Researcher: The target is an HTH LytTR-type domain-containing protein from Paenibacillaceae: MHQPVTRDRNNESEVIMMDMAEVLYIQTEDGAVVFHTSSGRVYPLVPSLSMYSKHIEALGFYKLDRTNLVNMRKLKDFDEKRGLVYFDETSSADRQSAIVAFMNIGKLKDLITSWIERNLK

The starting binder is a nanobody, numbered sequentially along its chain: QVQLVESGGGVVQPGRSLRLSCAASGFTILYSDIGWYRQAPGKQRELVASIEGVDDSTNYADSVKGRFTISRDNSKNTMYLQMNSLKPEDTAVYYCAKEVISFFDSPEYYWGQGTQVTVSS

Structure prediction before any mutation:
Amino acid sequence: MHQPVTRDRNNESEVIMMDMAEVLYIQTEDGAVVFHTSSGRVYPLVPSLSMYSKHIEALGFYKLDRTNLVNMRKLKDFDEKRGLVYFDETSSADRQSAIVAFMNIGKLKDLITSWIERNLK
Amino acid sequence: QVQLVESGGGVVQPGRSLRLSCAASGFTILYSDIGWYRQAPGKQRELVASIEGVDDSTNYADSVKGRFTISRDNSKNTMYLQMNSLKPEDTAVYYCAKEVISFFDSPEYYWGQGTQVTVSS
């Protein structure tokens, strides 16, 4: 499923059609919905996910923190001590990450590691 | 596809107990925002009890707090509502629901077909 997005928080730049399967995670940042991709942040023209929520769930997005939706099919690594998941296998400080709810990390660890094992095959 | 099937409703006398069940398929209740709602004739559907998937926090309507208990059996992918000390005011159709992922908007839901609970002498 493709969604109209821009690279500008105020949606004043060129509209790009984003394949939602390529989004790594979705997060609220300063009151805006942000799609995080391998090429950086994009901003949906529609500021609400409710119109797309059933499709996004079907793509494998899960809430790992109250502030995010994470594409579990894109997970590659998990740092349990820091409460972070990663979308590439490199150890660089620049790799993109999403937050895992610390207070429930034991339960979410089972979900996360199951998806990572599947994804790395 | 997401399905929710309620059972356990019936006619009971005031002060008695019932246990409702909701068998879920097409998703894992352990990681989902799920709950029980009820609708009495001529009234709007209202939240009775819920569990948030991300942190397992529960919510109860004030009118049922201390009398009703929401729970789940993850091995059976089934949610329960234990209803104790039933009152005539608890008479309603009870629905189980799975909240669809959203951030800022009113959530969308998957609903069961409902089960009737009638509390009368």

Modeller: All structures and binding effects here are computed predictions, not measurements.

Researcher: Suppose the binder takes Gly53 to Ile and Ile101 to Ser. Gly53's backbone hydrogen-bonds to target Lys107, while Ile101 touches target Glu57 and Leu69. What happens to binding?

Modeller: Predicted binding stays about level, so the start remains the running best. Ile53 adds contact with target Leu108 and a backbone bond to Asn104. Ser101 keeps a backbone bond to target Glu57 but loses the packing. Gain and loss may cancel.

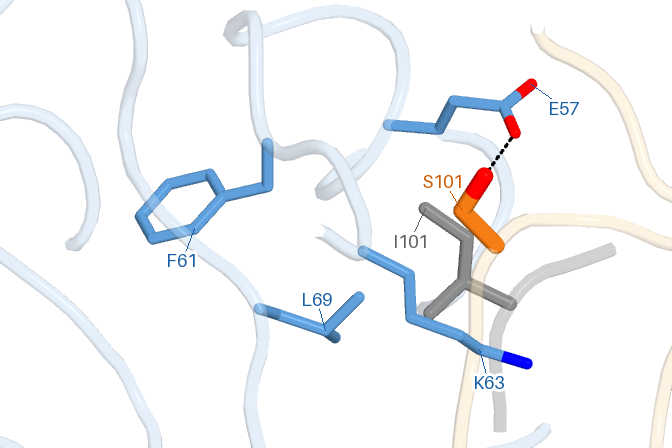
Ile101 to Ser, with the old side chain gray, the new one orange, and target residues including Glu57 and Leu69 blue. Here and below, any dashes link polar atoms that lie close in one sampled model; a bond that most other predictions lack is treated as absent in the text.

Researcher: Rate Val54 to Leu with Phe104 to Ser. Val54 lies against target Lys63, Leu64 and Asp65, and Phe104 against target Thr28 and Val33.

Modeller: Strongly beneficial, by prediction, making this the running best. Leu54 extends to target Arg66, though a backbone bond to Asn104 goes, and binder Tyr31 gains target Leu108. Ser104 has no lasting contact. Leucine's longer reach may outweigh the losses, but neither mutation is isolated.

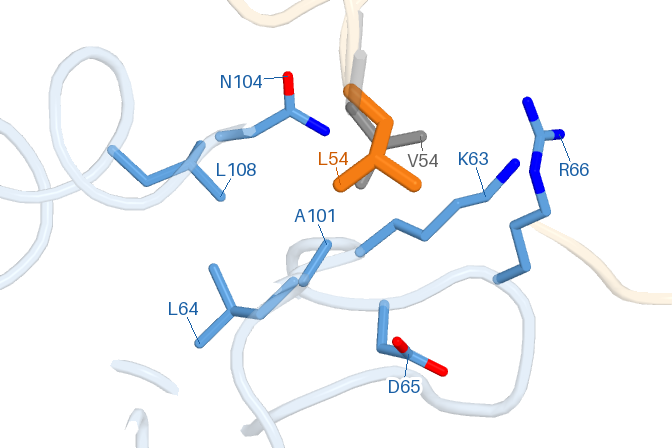
Val54 to Leu beside target Lys63, Leu64, Asp65 and Arg66.

Researcher: Judge Tyr31 to Asn with Tyr110 to Trp. Tyr31, in CDR1, sits among target Tyr62, Lys107, Leu108 and Leu111; Tyr110, in CDR3, meets target Lys54. Does binding drop?

Modeller: Yes, predicted binding drops sharply. The candidate cannot be placed reliably, so contacts offer no explanation, though asparagine may be too small and polar for that largely hydrophobic patch.

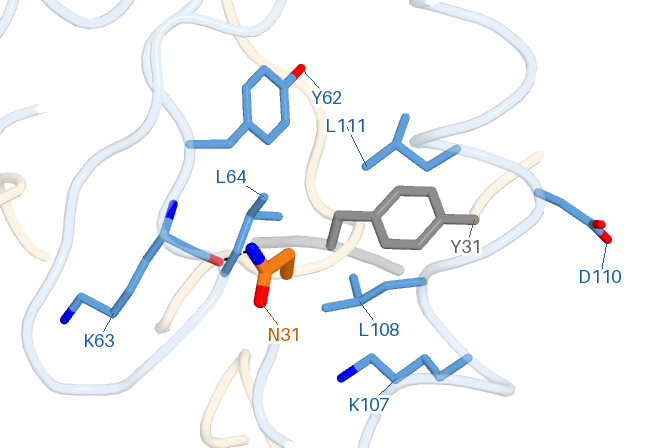
Tyr31 to Asn near target Tyr62, Lys107 and Leu111.

Researcher: What happens with Tyr31 to Arg, at that same patch, plus Asp55 to Ala? Asp55 forms a salt bridge with target Arg66.

Modeller: Expected binding decreases greatly, and the binding geometry is uncertain. Alanine cannot keep the bridge, and arginine might be repelled by target Lys107.

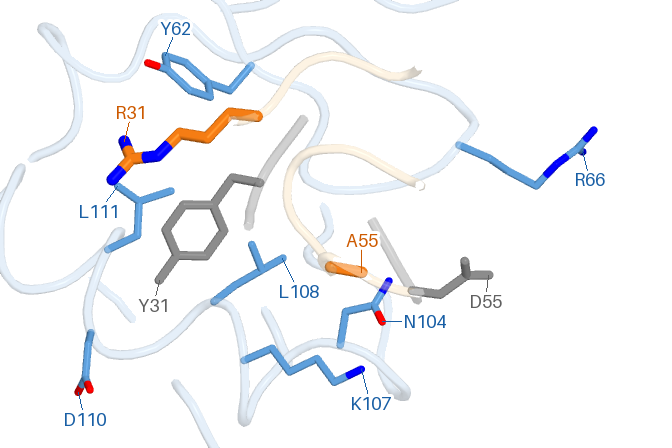
Tyr31 to Arg and Asp55 to Ala, with target Tyr62, Arg66 and Lys107.

Researcher: Rate Tyr31 to Val, Phe103 to Val and Ser104 to Asn. Tyr31 occupies its patch, Ser104 is free, and Phe103 nestles among target Ile26, Gln27, Thr28, Leu49 and Thr67 through Leu69.

Modeller: Very harmful, the predictions say. Val31 loses target Lys107, Val103 reaches only target Val33 and Leu69, and Asn104 merely grazes the surface. The valines probably fill less of the space the rings occupy.

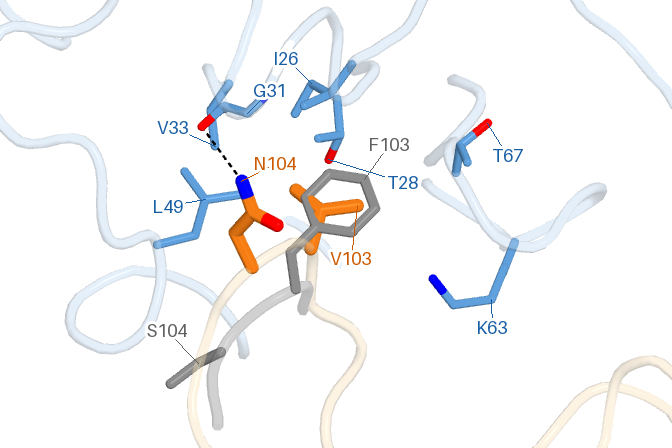
Phe103 to Val and Ser104 to Asn, with target Ile26, Thr28 and Val33.

Researcher: Does binding drop with Leu54 to Tyr, Ser106 to Tyr and Tyr110 to Phe? Leu54 covers target Lys63 through Arg66, Ser106 has no regular partner, and Tyr110 touches target Lys54.

Modeller: Yes, modelled binding falls steeply. Tyr54 gains target Ala101 and Asn104 but leaves Arg66, which also loses its salt bridges to binder Glu52 and Asp55. Contacts at the other mutated positions are unchanged, so the bulky ring may be unsettling CDR2.

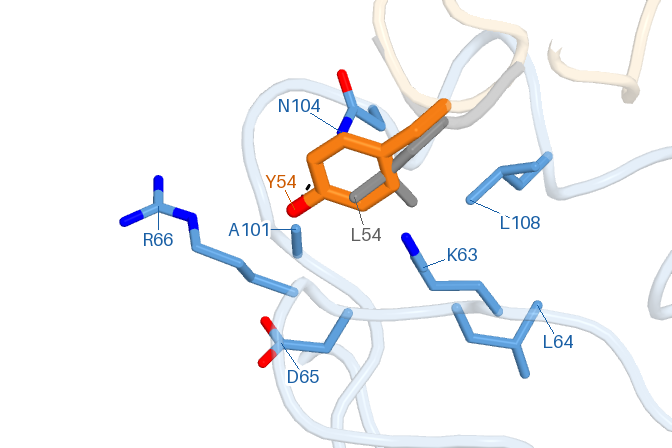
Leu54 to Tyr beside target Arg66, Ala101 and Asn104.

Researcher: Suppose Tyr31 to Phe, at the target Tyr62 patch, comes with Asp55 to Tyr, at the bridge to target Arg66. What happens?

Modeller: Computed binding decreases markedly. Phe31 loses target Leu111, and Tyr55 trades the bridge for packing against target Arg66, Ala101 and Met103. Binder Leu30 and Asp56 also stop resting on target Lys107. Either the missing hydroxyl or the missing charge could matter.

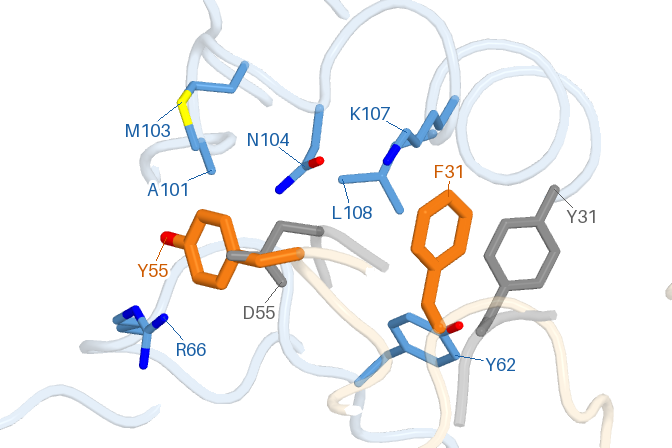
Tyr31 to Phe and Asp55 to Tyr, with target Arg66, Met103 and Lys107.

Researcher: Rate Leu30 to Trp, Tyr31 to Arg and Val100 to Thr. Leu30 and Tyr31 both touch target Lys107; Val100 meets Ser53, Lys54 and Glu57 on a target helix.

Modeller: Severely harmful, as modelled. No dependable arrangement emerges to show why, although Arg31 is shared with another poorly ranked candidate.

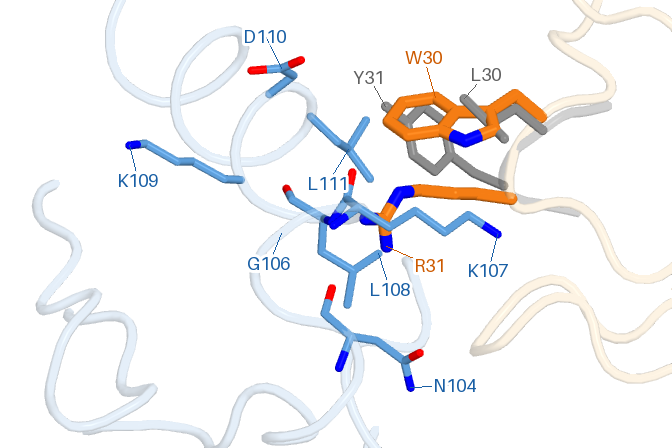
Tyr31 to Arg and Leu30 to Trp, overlaid on the earlier design's pose near target Lys107 and Leu111.

Researcher: Judge Gly53 to Tyr with Phe103 to Leu. Gly53 offers only its backbone bond to target Lys107, and Phe103 fills the site around target Leu49 and Leu69. Does binding drop?

Modeller: No, predicted binding climbs, and this becomes the running best. Tyr53 keeps that bond, lies against target Lys63 and Leu108, and hydrogen-bonds to the Lys63 backbone. Leu103 loses target Ile26 and Thr28 but holds the rest. Tyrosine plausibly fills vacant space, though the two effects are not separated.

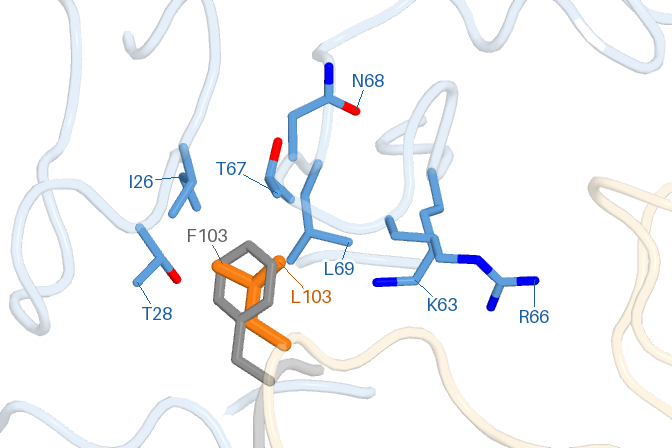
Phe103 to Leu among target Ile26, Thr28, Thr67 and Leu69.

Researcher: What happens with Tyr31 to His, Leu54 to Met and Glu108 to Ile? Tyr31 now touches target Lys107 and Leu111, Leu54 spans target Lys63 through Arg66 plus Leu108, and Glu108 skims target Ser50 and Ser53.

Modeller: Binding is expected to decrease substantially. His31 bonds to the target Lys107 backbone and Ile108 meets target Ser50, but Met54 loses target Leu64 and Leu108. Hydrogen bonds from binder Leu30 and Asp56 also vanish, suggesting a poorer fit across CDR1 and CDR2.

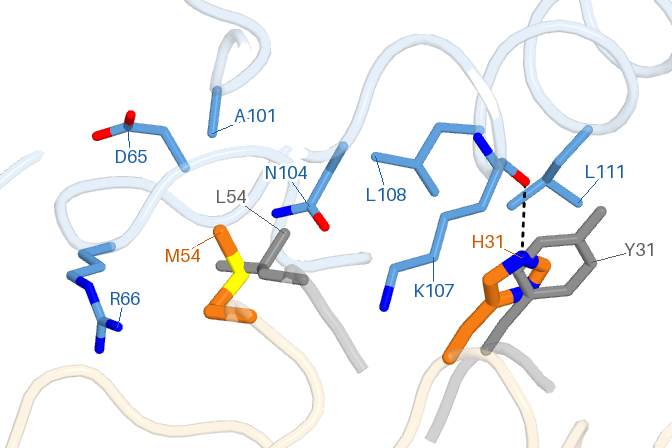
Leu54 to Met and Tyr31 to His, with target Arg66, Lys107 and Leu108.

Researcher: Rate Tyr31 to Phe with Tyr53 to Phe. Tyr31 rests on target Lys107 and Leu111, and Tyr53 bonds to the target Lys63 backbone.

Modeller: Very harmful, by prediction. Both rings still contact the target, but Phe53 loses Lys63, and binder Leu30 and Asp56 lose hydrogen bonds. Only the hydroxyls are removed, so at least one appears important.

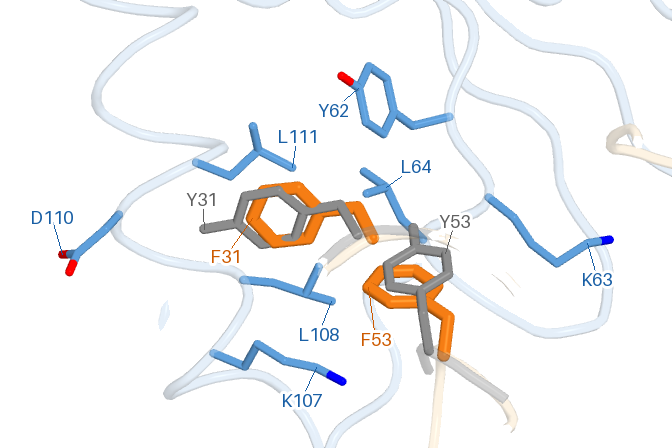
Tyr53 to Phe and Tyr31 to Phe, with target Lys63, Lys107 and Leu111.

Researcher: Does binding drop with Tyr31 to Trp and Leu54 to Asp? Tyr31 lies by target Leu111, and Leu54's partners include target Leu64, Asp65 and Leu108.

Modeller: Yes, computed binding drops heavily, with no trustworthy placement. Aspartate may suit neither the target's leucines nor its Asp65, and tryptophan may be too large.

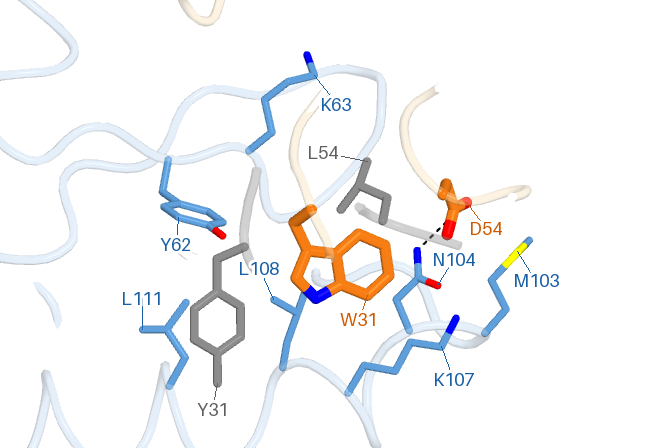
Leu54 to Asp and Tyr31 to Trp, with target Lys63, Leu108 and Leu111.

Researcher: Take Ser57 to Thr, Thr58 to Ile and Val100 to Pro. Only Val100 has steady partners: target Ser53, Lys54 and Glu57. What happens?

Modeller: Predicted binding decreases sharply. Thr57 and Ile58 stay off the target, Pro100 loses target Glu57, and binder Tyr53 and Asp56 lose contacts. Proline may constrain CDR3, or the other mutations may reshape CDR2.

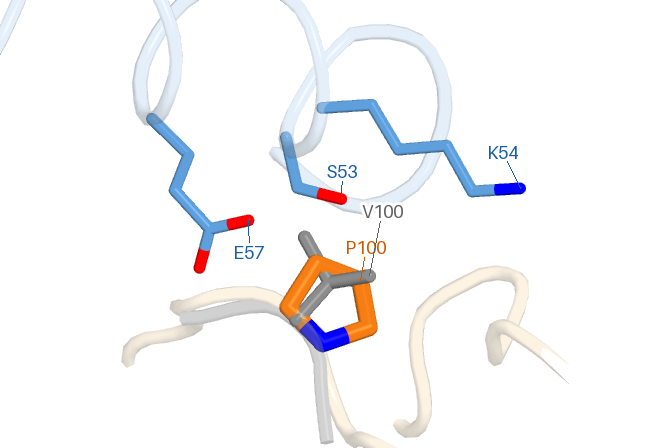
Val100 to Pro beside target Ser53, Lys54 and Glu57.

Researcher: Rate Ser102 to Gln, Leu103 to Asn and Tyr109 to Leu. Ser102's backbone bonds to target Lys63, Leu103 sits by target Leu49 and Leu69, and Tyr109 brushes target Lys54.

Modeller: Strongly harmful, as computed. The binder shifts, leaving Gln102 and Asn103 with glancing contacts and Leu109 with nothing stable. A polar amide at binder position 103 probably cannot replace a hydrophobic anchor.

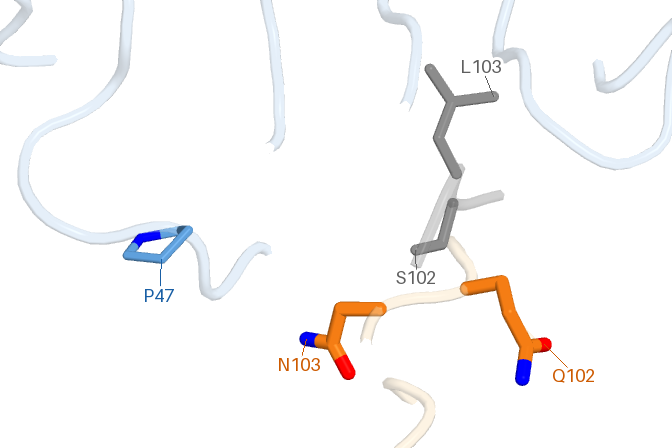
Leu103 to Asn and Ser102 to Gln near target Pro47, with the old binder overlaid on the new pose.

Researcher: Judge Leu30 to Phe with Leu103 to Val. Leu30 touches target Lys107, while Leu103 meets target Gln27, Leu49 and Thr67 through Leu69. Does binding drop?

Modeller: No, modelled binding holds roughly steady, and the running best stands. Phe30 preserves the contacts with target Lys107, while Val103 keeps only target Asn68 and Leu69. The contacts don't explain this tolerance, which cautions against blaming Val103 alone for the earlier decline.

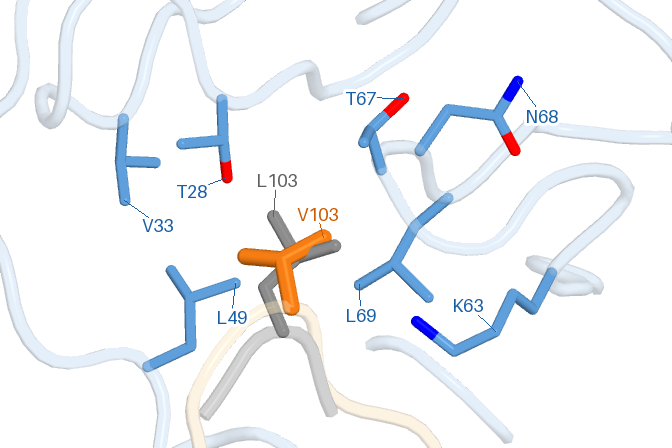
Leu103 to Val near target Leu49, Asn68 and Leu69.

Researcher: What happens with binder Thr28 to Pro, Ile29 to Val and Leu103 to Phe? The first two lack stable target contacts, and Leu103 occupies that same site.

Modeller: Predicted binding increases, giving a new running best. Pro28 meets target Tyr62, Val29 stays clear, and Phe103 regains target Ile26 and Thr28. Binder Tyr31 bonds to the target Lys107 backbone, and binder Glu108 to target Ser53. Fuller packing in either loop could be responsible.

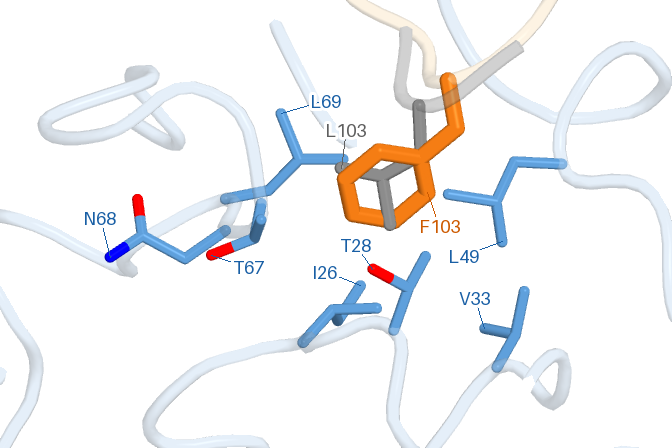
Leu103 to Phe among target Ile26, Thr28, Leu49 and Leu69.

Researcher: Which candidate is best overall?

Modeller: That one, predicted to bind far better than the start. It carries Thr28 to Pro, Ile29 to Val, Gly53 to Tyr, Val54 to Leu and Phe104 to Ser: QVQLVESGGGVVQPGRSLRLSCAASGFPVLYSDIGWYRQAPGKQRELVASIEYLDDSTNYADSVKGRFTISRDNSKNTMYLQMNSLKPEDTAVYYCAKEVISFSDSPEYYWGQGTQVTVSS

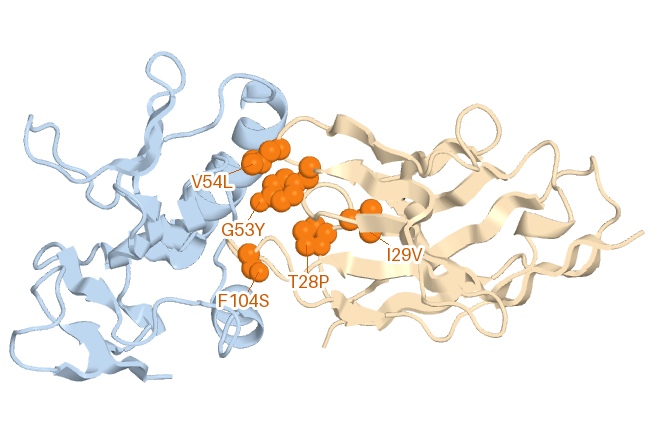
The final complex, with the target pale blue, the binder pale orange, and side chains differing from the start as orange spheres.

Researcher: What does this target want from a binder?

Modeller: The predictions favor tyrosines at binder positions 31 and 53, combining packing around the target's Lys107 helix with hydrogen bonds to target backbone. They favor leucine at 54, along target Lys63 through Arg66, and a hydrophobic residue at 103, where phenylalanine reaches most widely. Binder Val100 and Ile101 cover the target's Ser53 to Glu57 stretch, while binder Asp33, Asp56 and Lys98 pair with target Lys63, Lys107 and Glu57, respectively. A ring at binder position 104 seems dispensable.

Because the mutations come in groups, individual lessons remain inferences. Still, the predictions disfavor candidates that replace Tyr31 or Asp55, strip both key tyrosine hydroxyls, put tyrosine, methionine or aspartate at 54, introduce proline or threonine at 100, or make 103 polar.